Substitutions in a minibinder designed against a Bifidobacterium ABC transporter ATP-binding protein

The target was an ABC transporter ATP-binding protein from Bifidobacterium.

Target sequence: MLELDHVGFSYGKRLILDNASALFEEGSTTAIMGPSGSGKTTLLRLMDGSLQPDTGSVTIDGANVNSIDRKNLLGSLCMRIFQDYRLIPYLNVRENIMLAFEAAHKNLGQTKIKETSRAENNTIDNLLEEVHLAGYANHLAGQLSGGEQQRVAIARAIAMKPRVILADEPTGALDEENTQAIATLLSDIAHKERSIVIIATHDATVAQHSDRIVRIQDHKLVEQ

Starting minibinder sequence: MSEASKLMLEIVRYVHKKFVENFGDDPTEEEQREIFYYARLSMSWLLDGMSKEEFEEVLEEFFS

Co-folded model of the target and the binder:
Amino acid sequence: MLELDHVGFSYGKRLILDNASALFEEGSTTAIMGPSGSGKTTLLRLMDGSLQPDTGSVTIDGANVNSIDRKNLLGSLCMRIFQDYRLIPYLNVRENIMLAFEAAHKNLGQTKIKETSRAENNTIDNLLEEVHLAGYANHLAGQLSGGEQQRVAIARAIAMKPRVILADEPTGALDEENTQAIATLLSDIAHKERSIVIIATHDATVAQHSDRIVRIQDHKLVEQ
Amino acid sequence: MSEASKLMLEIVRYVHKKFVENFGDDPTEEEQREIFYYARLSMSWLLDGMSKEEFEEVLEEFFS
């Protein structure tokens, strides 16, 4: 369970949240709705511990996100999905996923990234089937469509078996068909993997495919 | 070098190696700058807190 408990946050004089409280349960998707500039991205950064609230607290399963070792929080317990996919276009799909996995598991502390093993390759192939990209492992990321790149980014996130997935406008650069497909995929992942999936979006289609809708209104979190 | 800077250097070296394997030639100067850009962007969540100066040190070390 991810919880905001009376969270207040401002950028200097610009108020973002004022005594905002919300609970986000495992196995469900929640769409965070609000106009551009309402604080949707700021809210996700409070949830992943990148920002410390001025007042109140954010917890994952009772642990304060600002007290969790960053190396145990980002890239394992909590994964981000971004509108711009953030893939390395000169790597293939397999290489993008494995680089993130190896880096997050501190294998790079031995000063080099290992070559992919046979067992790791089978795991990546299963992840790609889950995101409907079977057979794409050796395709260059830079040659994929936006919808395909976002599916790779989602596969990369779920490879870490995260408790929490925070998606920031994950369909903002996609057409309507891909928007529906990505929203459905994120919902299926939450239900199947029993993860907490939170999607910051302004798109009604994404909200309609979510289990819950929470709006940022007047610096509060209001469940619809 | 900080731990984040060492990680960034290893990532950039890995991407450079894979670029050569995938394209059959060394990256141009512009392509190498893009490798730095995309490595930093793609892995920003693990590289949290790296200063501009630290990224510049990684660049210098890579080309030394």

All structures and outcomes described here were computed, and binding was never measured.

The first design carried Phe19Ile, and predicted binding was unchanged. In the binder's first helix, isoleucine packed against target Tyr90 as phenylalanine had, suggesting that this contact did not require an aromatic ring. Binder Val15 and Lys18 lost their packing on target Leu91, while binder Tyr38 reached Tyr90. The starting design remained the incumbent.

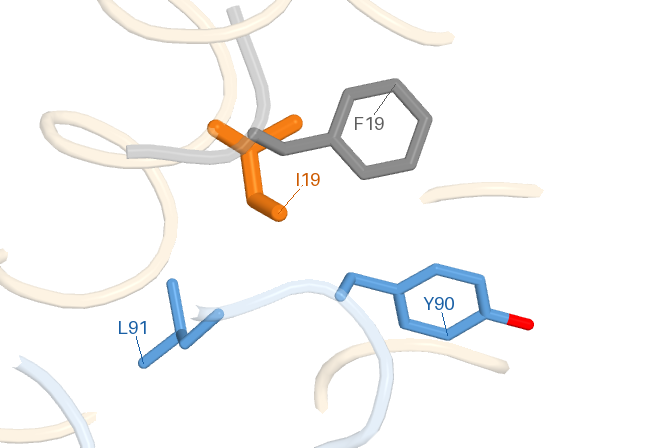
Phe19Ile beside target Tyr90 and Leu91, with the old side chain in gray, the new one in orange and target residues in blue. Only one of the repeated predictions is pictured each time, with dashes for its possible hydrogen bonds; only those that persist from model to model count as bonds in the text.

With Tyr14Leu/Tyr38Val, predicted binding was much weaker. Tyr14, in the first helix, had spanned target Leu91, Leu99 and Ile113, whereas leucine reached only Leu99. In the second helix, Val38 preserved the packing on target Ile88 and Pro89, but nearby Ser42 lost its hydrogen bond to target Arg156. Reduced coverage of the hydrophobic surface was a plausible cause, although the two effects could not be separated.

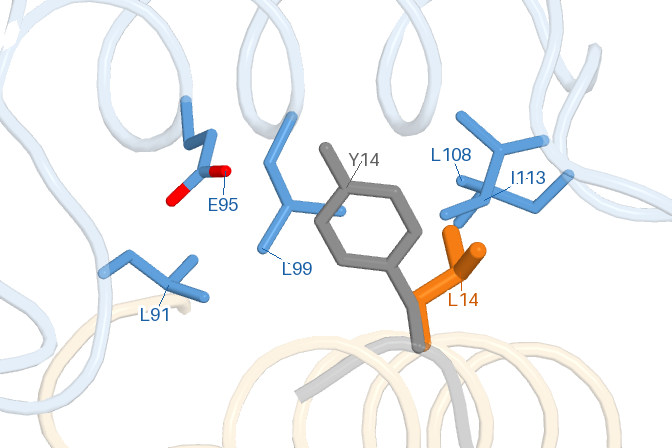
Tyr14Leu with target Leu91, Glu95, Leu99, Leu108 and Ile113.

Tyr38Asp reduced predicted binding. The aspartate formed a hydrogen bond with target Tyr90 but gave up the tyrosine's packing on Ile88 and Pro89. A short, charged side chain was probably a poor match for this nonpolar stretch of target loop.

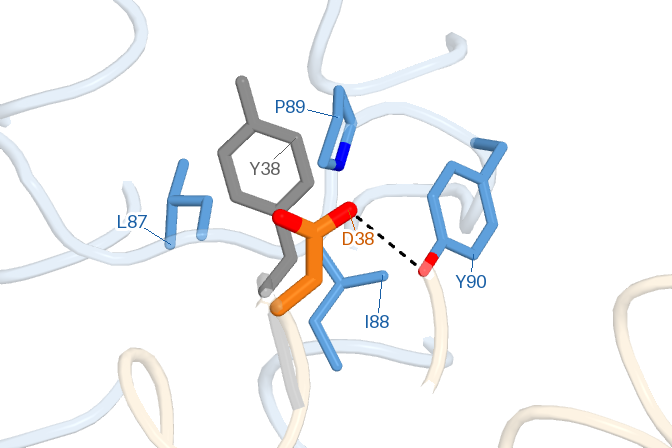
Tyr38Asp next to target Leu87, Ile88, Pro89 and Tyr90.

Ile11Val made no appreciable difference to predicted binding. Valine, one carbon smaller, still packed on target Leu99 from the first helix, so either branched hydrophobic residue appeared adequate. The substitution was not retained.

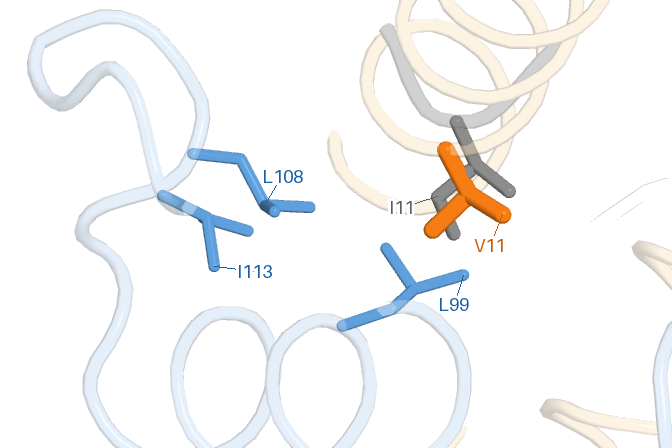
Ile11Val near target Leu99, Leu108 and Ile113.

The Leu7Trp/Tyr38Arg design was predicted to bind worse than the incumbent. Tryptophan, early in the first helix, kept the leucine's contacts with target Ala103 and Leu108 and added Ile113. Arg38 touched target Pro89 but not Ile88, and hydrogen bonds from binder Asn22 to target Glu95 and from binder Ser44 to target Arg86 disappeared. Loss of Ile88 packing echoed the aspartate result, but the tryptophan may also have contributed.

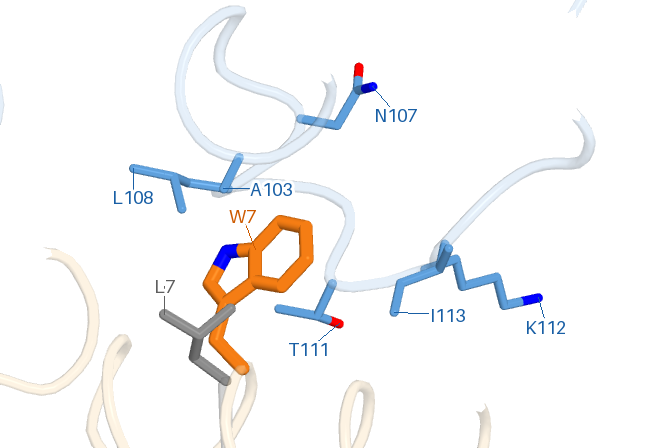
Leu7Trp among target Ala103, Asn107, Leu108, Thr111, Lys112 and Ile113.

For Asn22Asp/Asp48Arg, predicted binding was weaker. Asn22, late in the first helix, had hydrogen-bonded to target Glu95 and the backbone of Tyr90. Aspartate, which lacks the amide donor, lost these bonds and placed a negative charge near Glu95. In the loop after the second helix, binder Asp48 had formed a salt bridge with target Arg70. Arginine instead engaged the target's own Asp48 and Ser50, but lay close to its Arg70 and Arg80. Charge repulsion at either site could have been responsible.

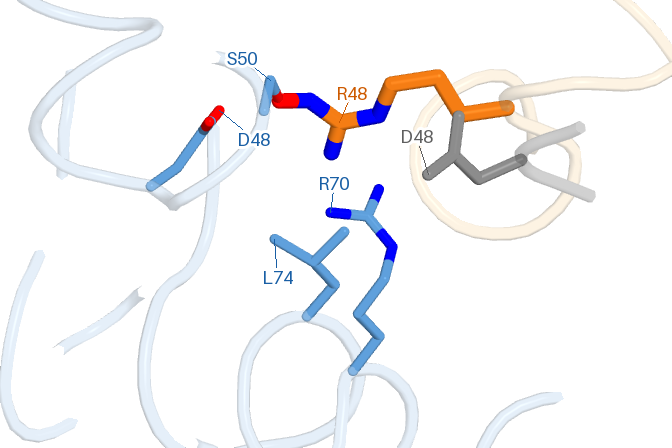
Binder Asp48Arg with target Asp48, Ser50, Arg70 and Leu74.

Lys18Gln/Met43Lys sharply reduced predicted binding. In the first helix, Gln18 kept the lysine's packing on target Leu91 but not on Glu95. In the second, Met43 had rested on target Ala100, whereas Lys43 hydrogen-bonded to His105 and the backbone of Leu99. The binder shifted on the target, and its Ile11 left Leu99. Introducing a charge at a nonpolar contact may have driven the shift, though neither substitution was tested alone.

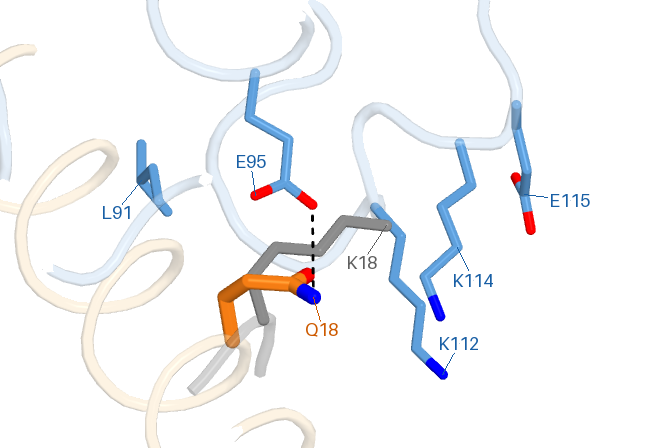
Lys18Gln with target Leu91, Glu95, Lys112, Lys114 and Glu115.

Trp45His improved predicted binding. The tryptophan, late in the second helix, had packed against target Leu74, Gly75, Met79, Ala100 and Ala104, whereas histidine touched only Leu74. The contacts alone did not explain the gain, though a smaller, more polar ring may have been easier to accommodate. This design became the incumbent.

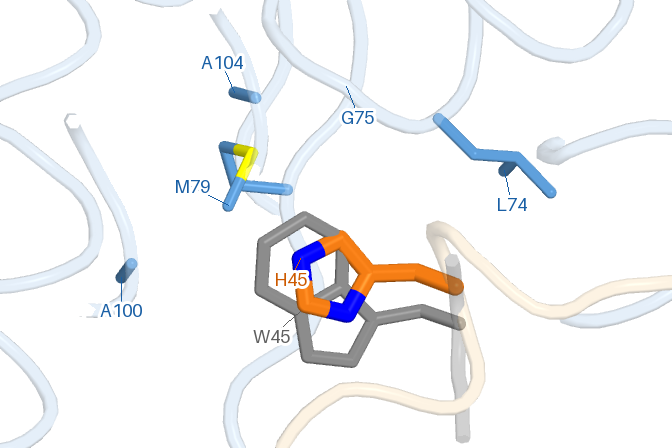
Trp45His with target Leu74, Gly75, Met79, Ala100 and Ala104.

When Phe19Tyr/Leu41Arg was added, predicted binding was stronger. Tyr19 continued to pack on target Tyr90, which binder Tyr38 now also contacted. In the second helix, Leu41 had packed on target Arg86; arginine formed a salt bridge with target Asp84, although its charge lay near Arg86. The salt bridge offered a plausible explanation, but neither substitution could be credited individually. Both were carried forward with His45 as the new incumbent.

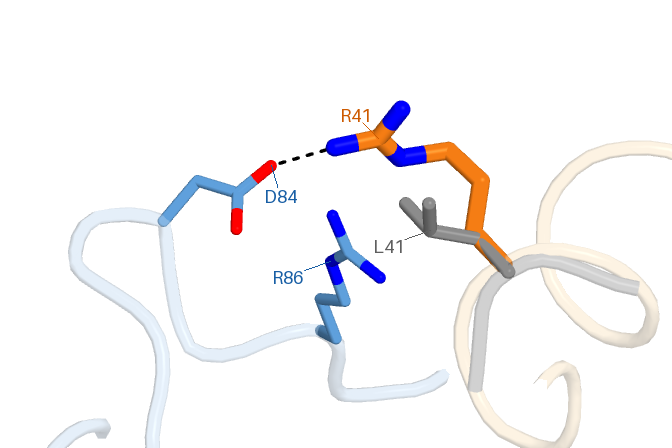
Leu41Arg beside target Asp84 and Arg86.

The design bearing Glu10Pro was predicted to bind far worse. The incumbent's Glu10 formed a salt bridge with target Lys106, whereas proline only grazed Lys106, Thr111 and Ile113. Proline also lacks the backbone amide hydrogen needed within a helix and may have distorted the first one. Consistent with a wider disturbance, binder Leu7, Met43 and Leu46 lost contact with target Ala103, Ala100 and Ala104, respectively.

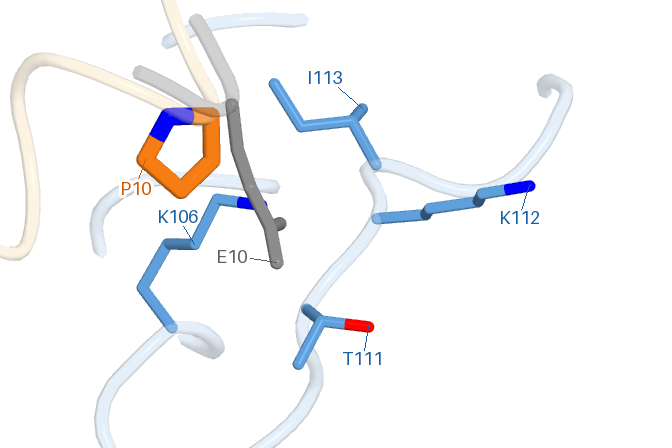
Glu10Pro near target Lys106, Thr111, Lys112 and Ile113.

After Phe23Ser, predicted binding was reduced. Phenylalanine at the end of the first helix had packed against target Tyr90 and Leu140, while serine made no stable contact, and neighboring Asn22 also lost Leu140. The small polar side chain probably left this hydrophobic patch uncovered.

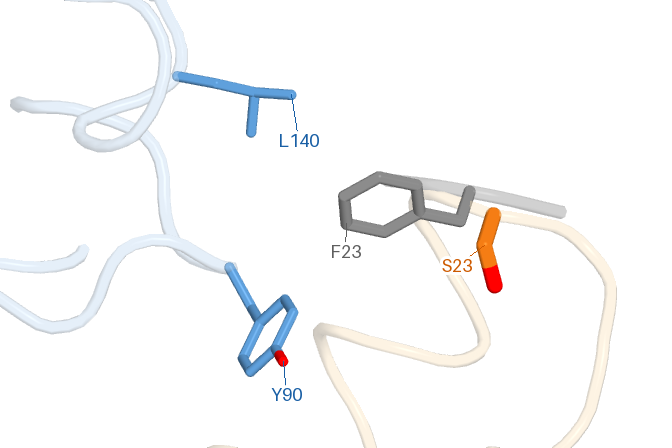
Phe23Ser with target Tyr90 and Leu140.

Tyr14Phe/His45Tyr gave weaker predicted binding. Without the hydroxyl group, Phe14 stayed on target Leu99 but exchanged Ile113 for Leu108. Tyr45 retained the histidine's contact with target Leu74 and added Gly75. Either the repositioned ring at 14 or the larger ring at 45 could have accounted for the decline.

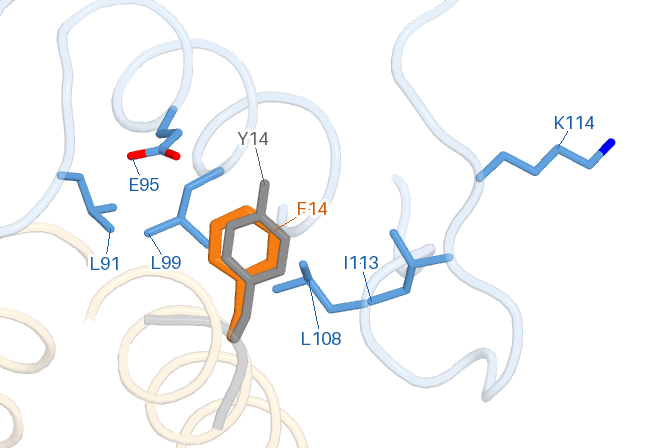
Tyr14Phe with target Leu91, Glu95, Leu99, Leu108, Ile113 and Lys114.

Ala39Ser left predicted binding essentially unchanged. Both residues made only glancing contact with target Ile88 from the second helix, so the added hydroxyl apparently had little to gain or disrupt. The incumbent kept its alanine.

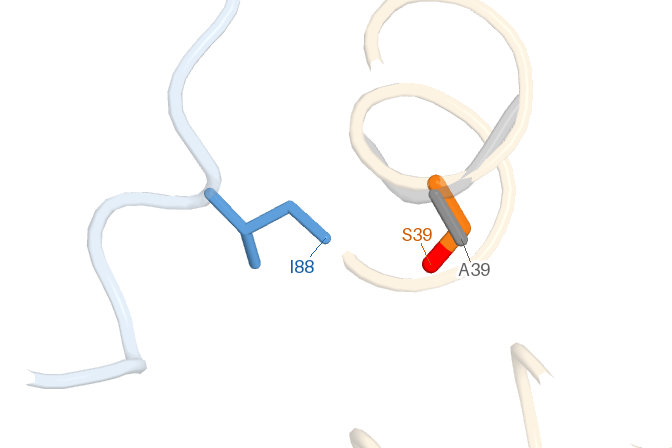
Ala39Ser beside target Ile88.

With Leu7His, predicted binding was greatly reduced. Leucine had packed on target Ala103, but histidine lost that contact and merely brushed Lys71. Binder Leu46 also came away from target Ala104. The polar ring was probably ill suited to these adjacent alanines, whose methyl side chains offer no hydrogen-bonding partner.

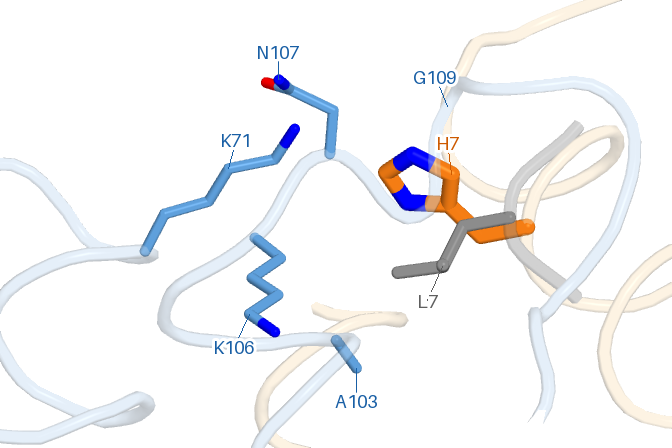
Leu7His with target Lys71, Ala103, Lys106, Asn107 and Gly109.

The His45Phe design was predicted to bind worse. Phenylalanine kept the contact with target Leu74 and extended to Gly75 and Met79, recovering part of the original tryptophan's footprint. Together with the tryptophan and tyrosine designs, this suggested that the site preferred a compact, polar ring over broader packing.

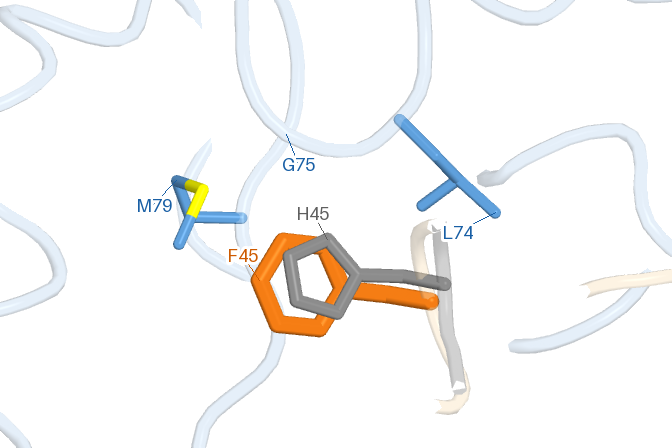
His45Phe against target Leu74, Gly75 and Met79.

Leu7Val/Tyr14Phe weakened predicted binding considerably. Val7 touched target Leu108 instead of Ala103, and Phe14 left Ile113 to lie against Met98, Leu99 and Glu102. Further along the first helix, Ile11 lost target Leu99, and Asn22 and Phe23 lost target Leu140. The pair appeared to unseat this helix, although the share of each substitution was unresolved.

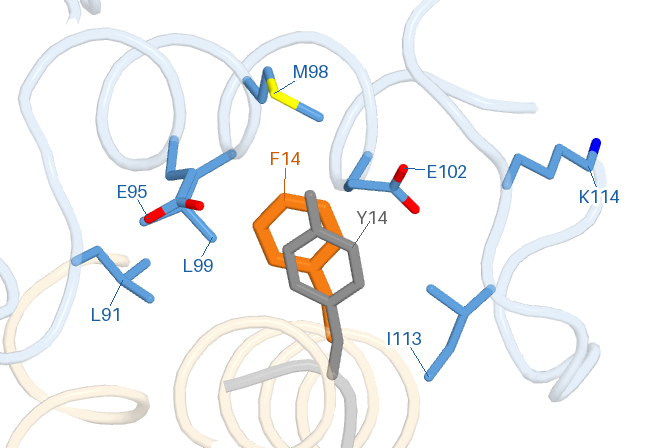
Tyr14Phe with target Leu91, Glu95, Met98, Leu99, Glu102, Ile113 and Lys114.

The best design overall was Phe19Tyr/Leu41Arg/Trp45His, which had a confidently modelled interface and was predicted to bind better than the starting design.

Final sequence: MSEASKLMLEIVRYVHKKYVENFGDDPTEEEQREIFYYARRSMSHLLDGMSKEEFEEVLEEFFS

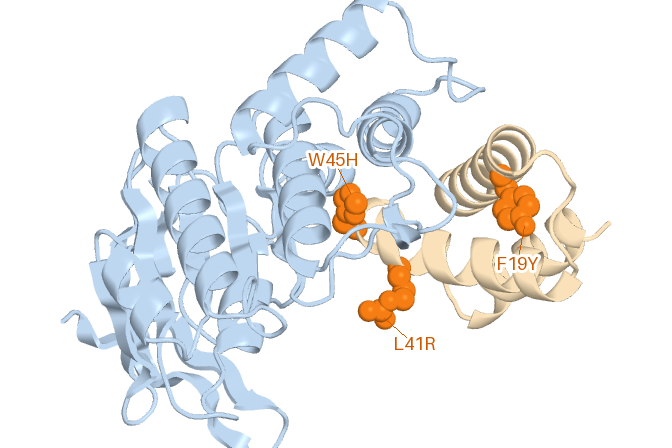
The final complex, with the target in pale blue, the binder in pale orange and the side chains that differ from the start as orange spheres.

Overall, the predictions favored hydrophobic coverage of the target's Ile88 to Leu91 loop and its Leu99 to Ala104 helical face. The clearest preferences on the binder were for leucine at 7 against target Ala103, tyrosine at 38 over Ile88 and Pro89, and phenylalanine at 23 against Tyr90 and Leu140. Histidine was preferred to tryptophan or phenylalanine at 45, beside target Leu74, and glutamate to proline at 10, opposite Lys106. Positions 11, 19 and 39 tolerated the modest changes tried.

Evidence from paired substitutions was less direct. It favored binder Tyr14 bridging target Leu99 and Ile113, Lys18 on Leu91 and Glu95, Met43 on Ala100 and a neutral Asn22 bonding to Glu95. It also favored Tyr19 on target Tyr90 and complementary charges, with binder Arg41 facing target Asp84 and binder Asp48 facing target Arg70. The predictions argued against proline within the first helix, polar or charged replacements at the main hydrophobic contacts, charge reversal at 48, and added bulk at 45 merely to touch more of the target.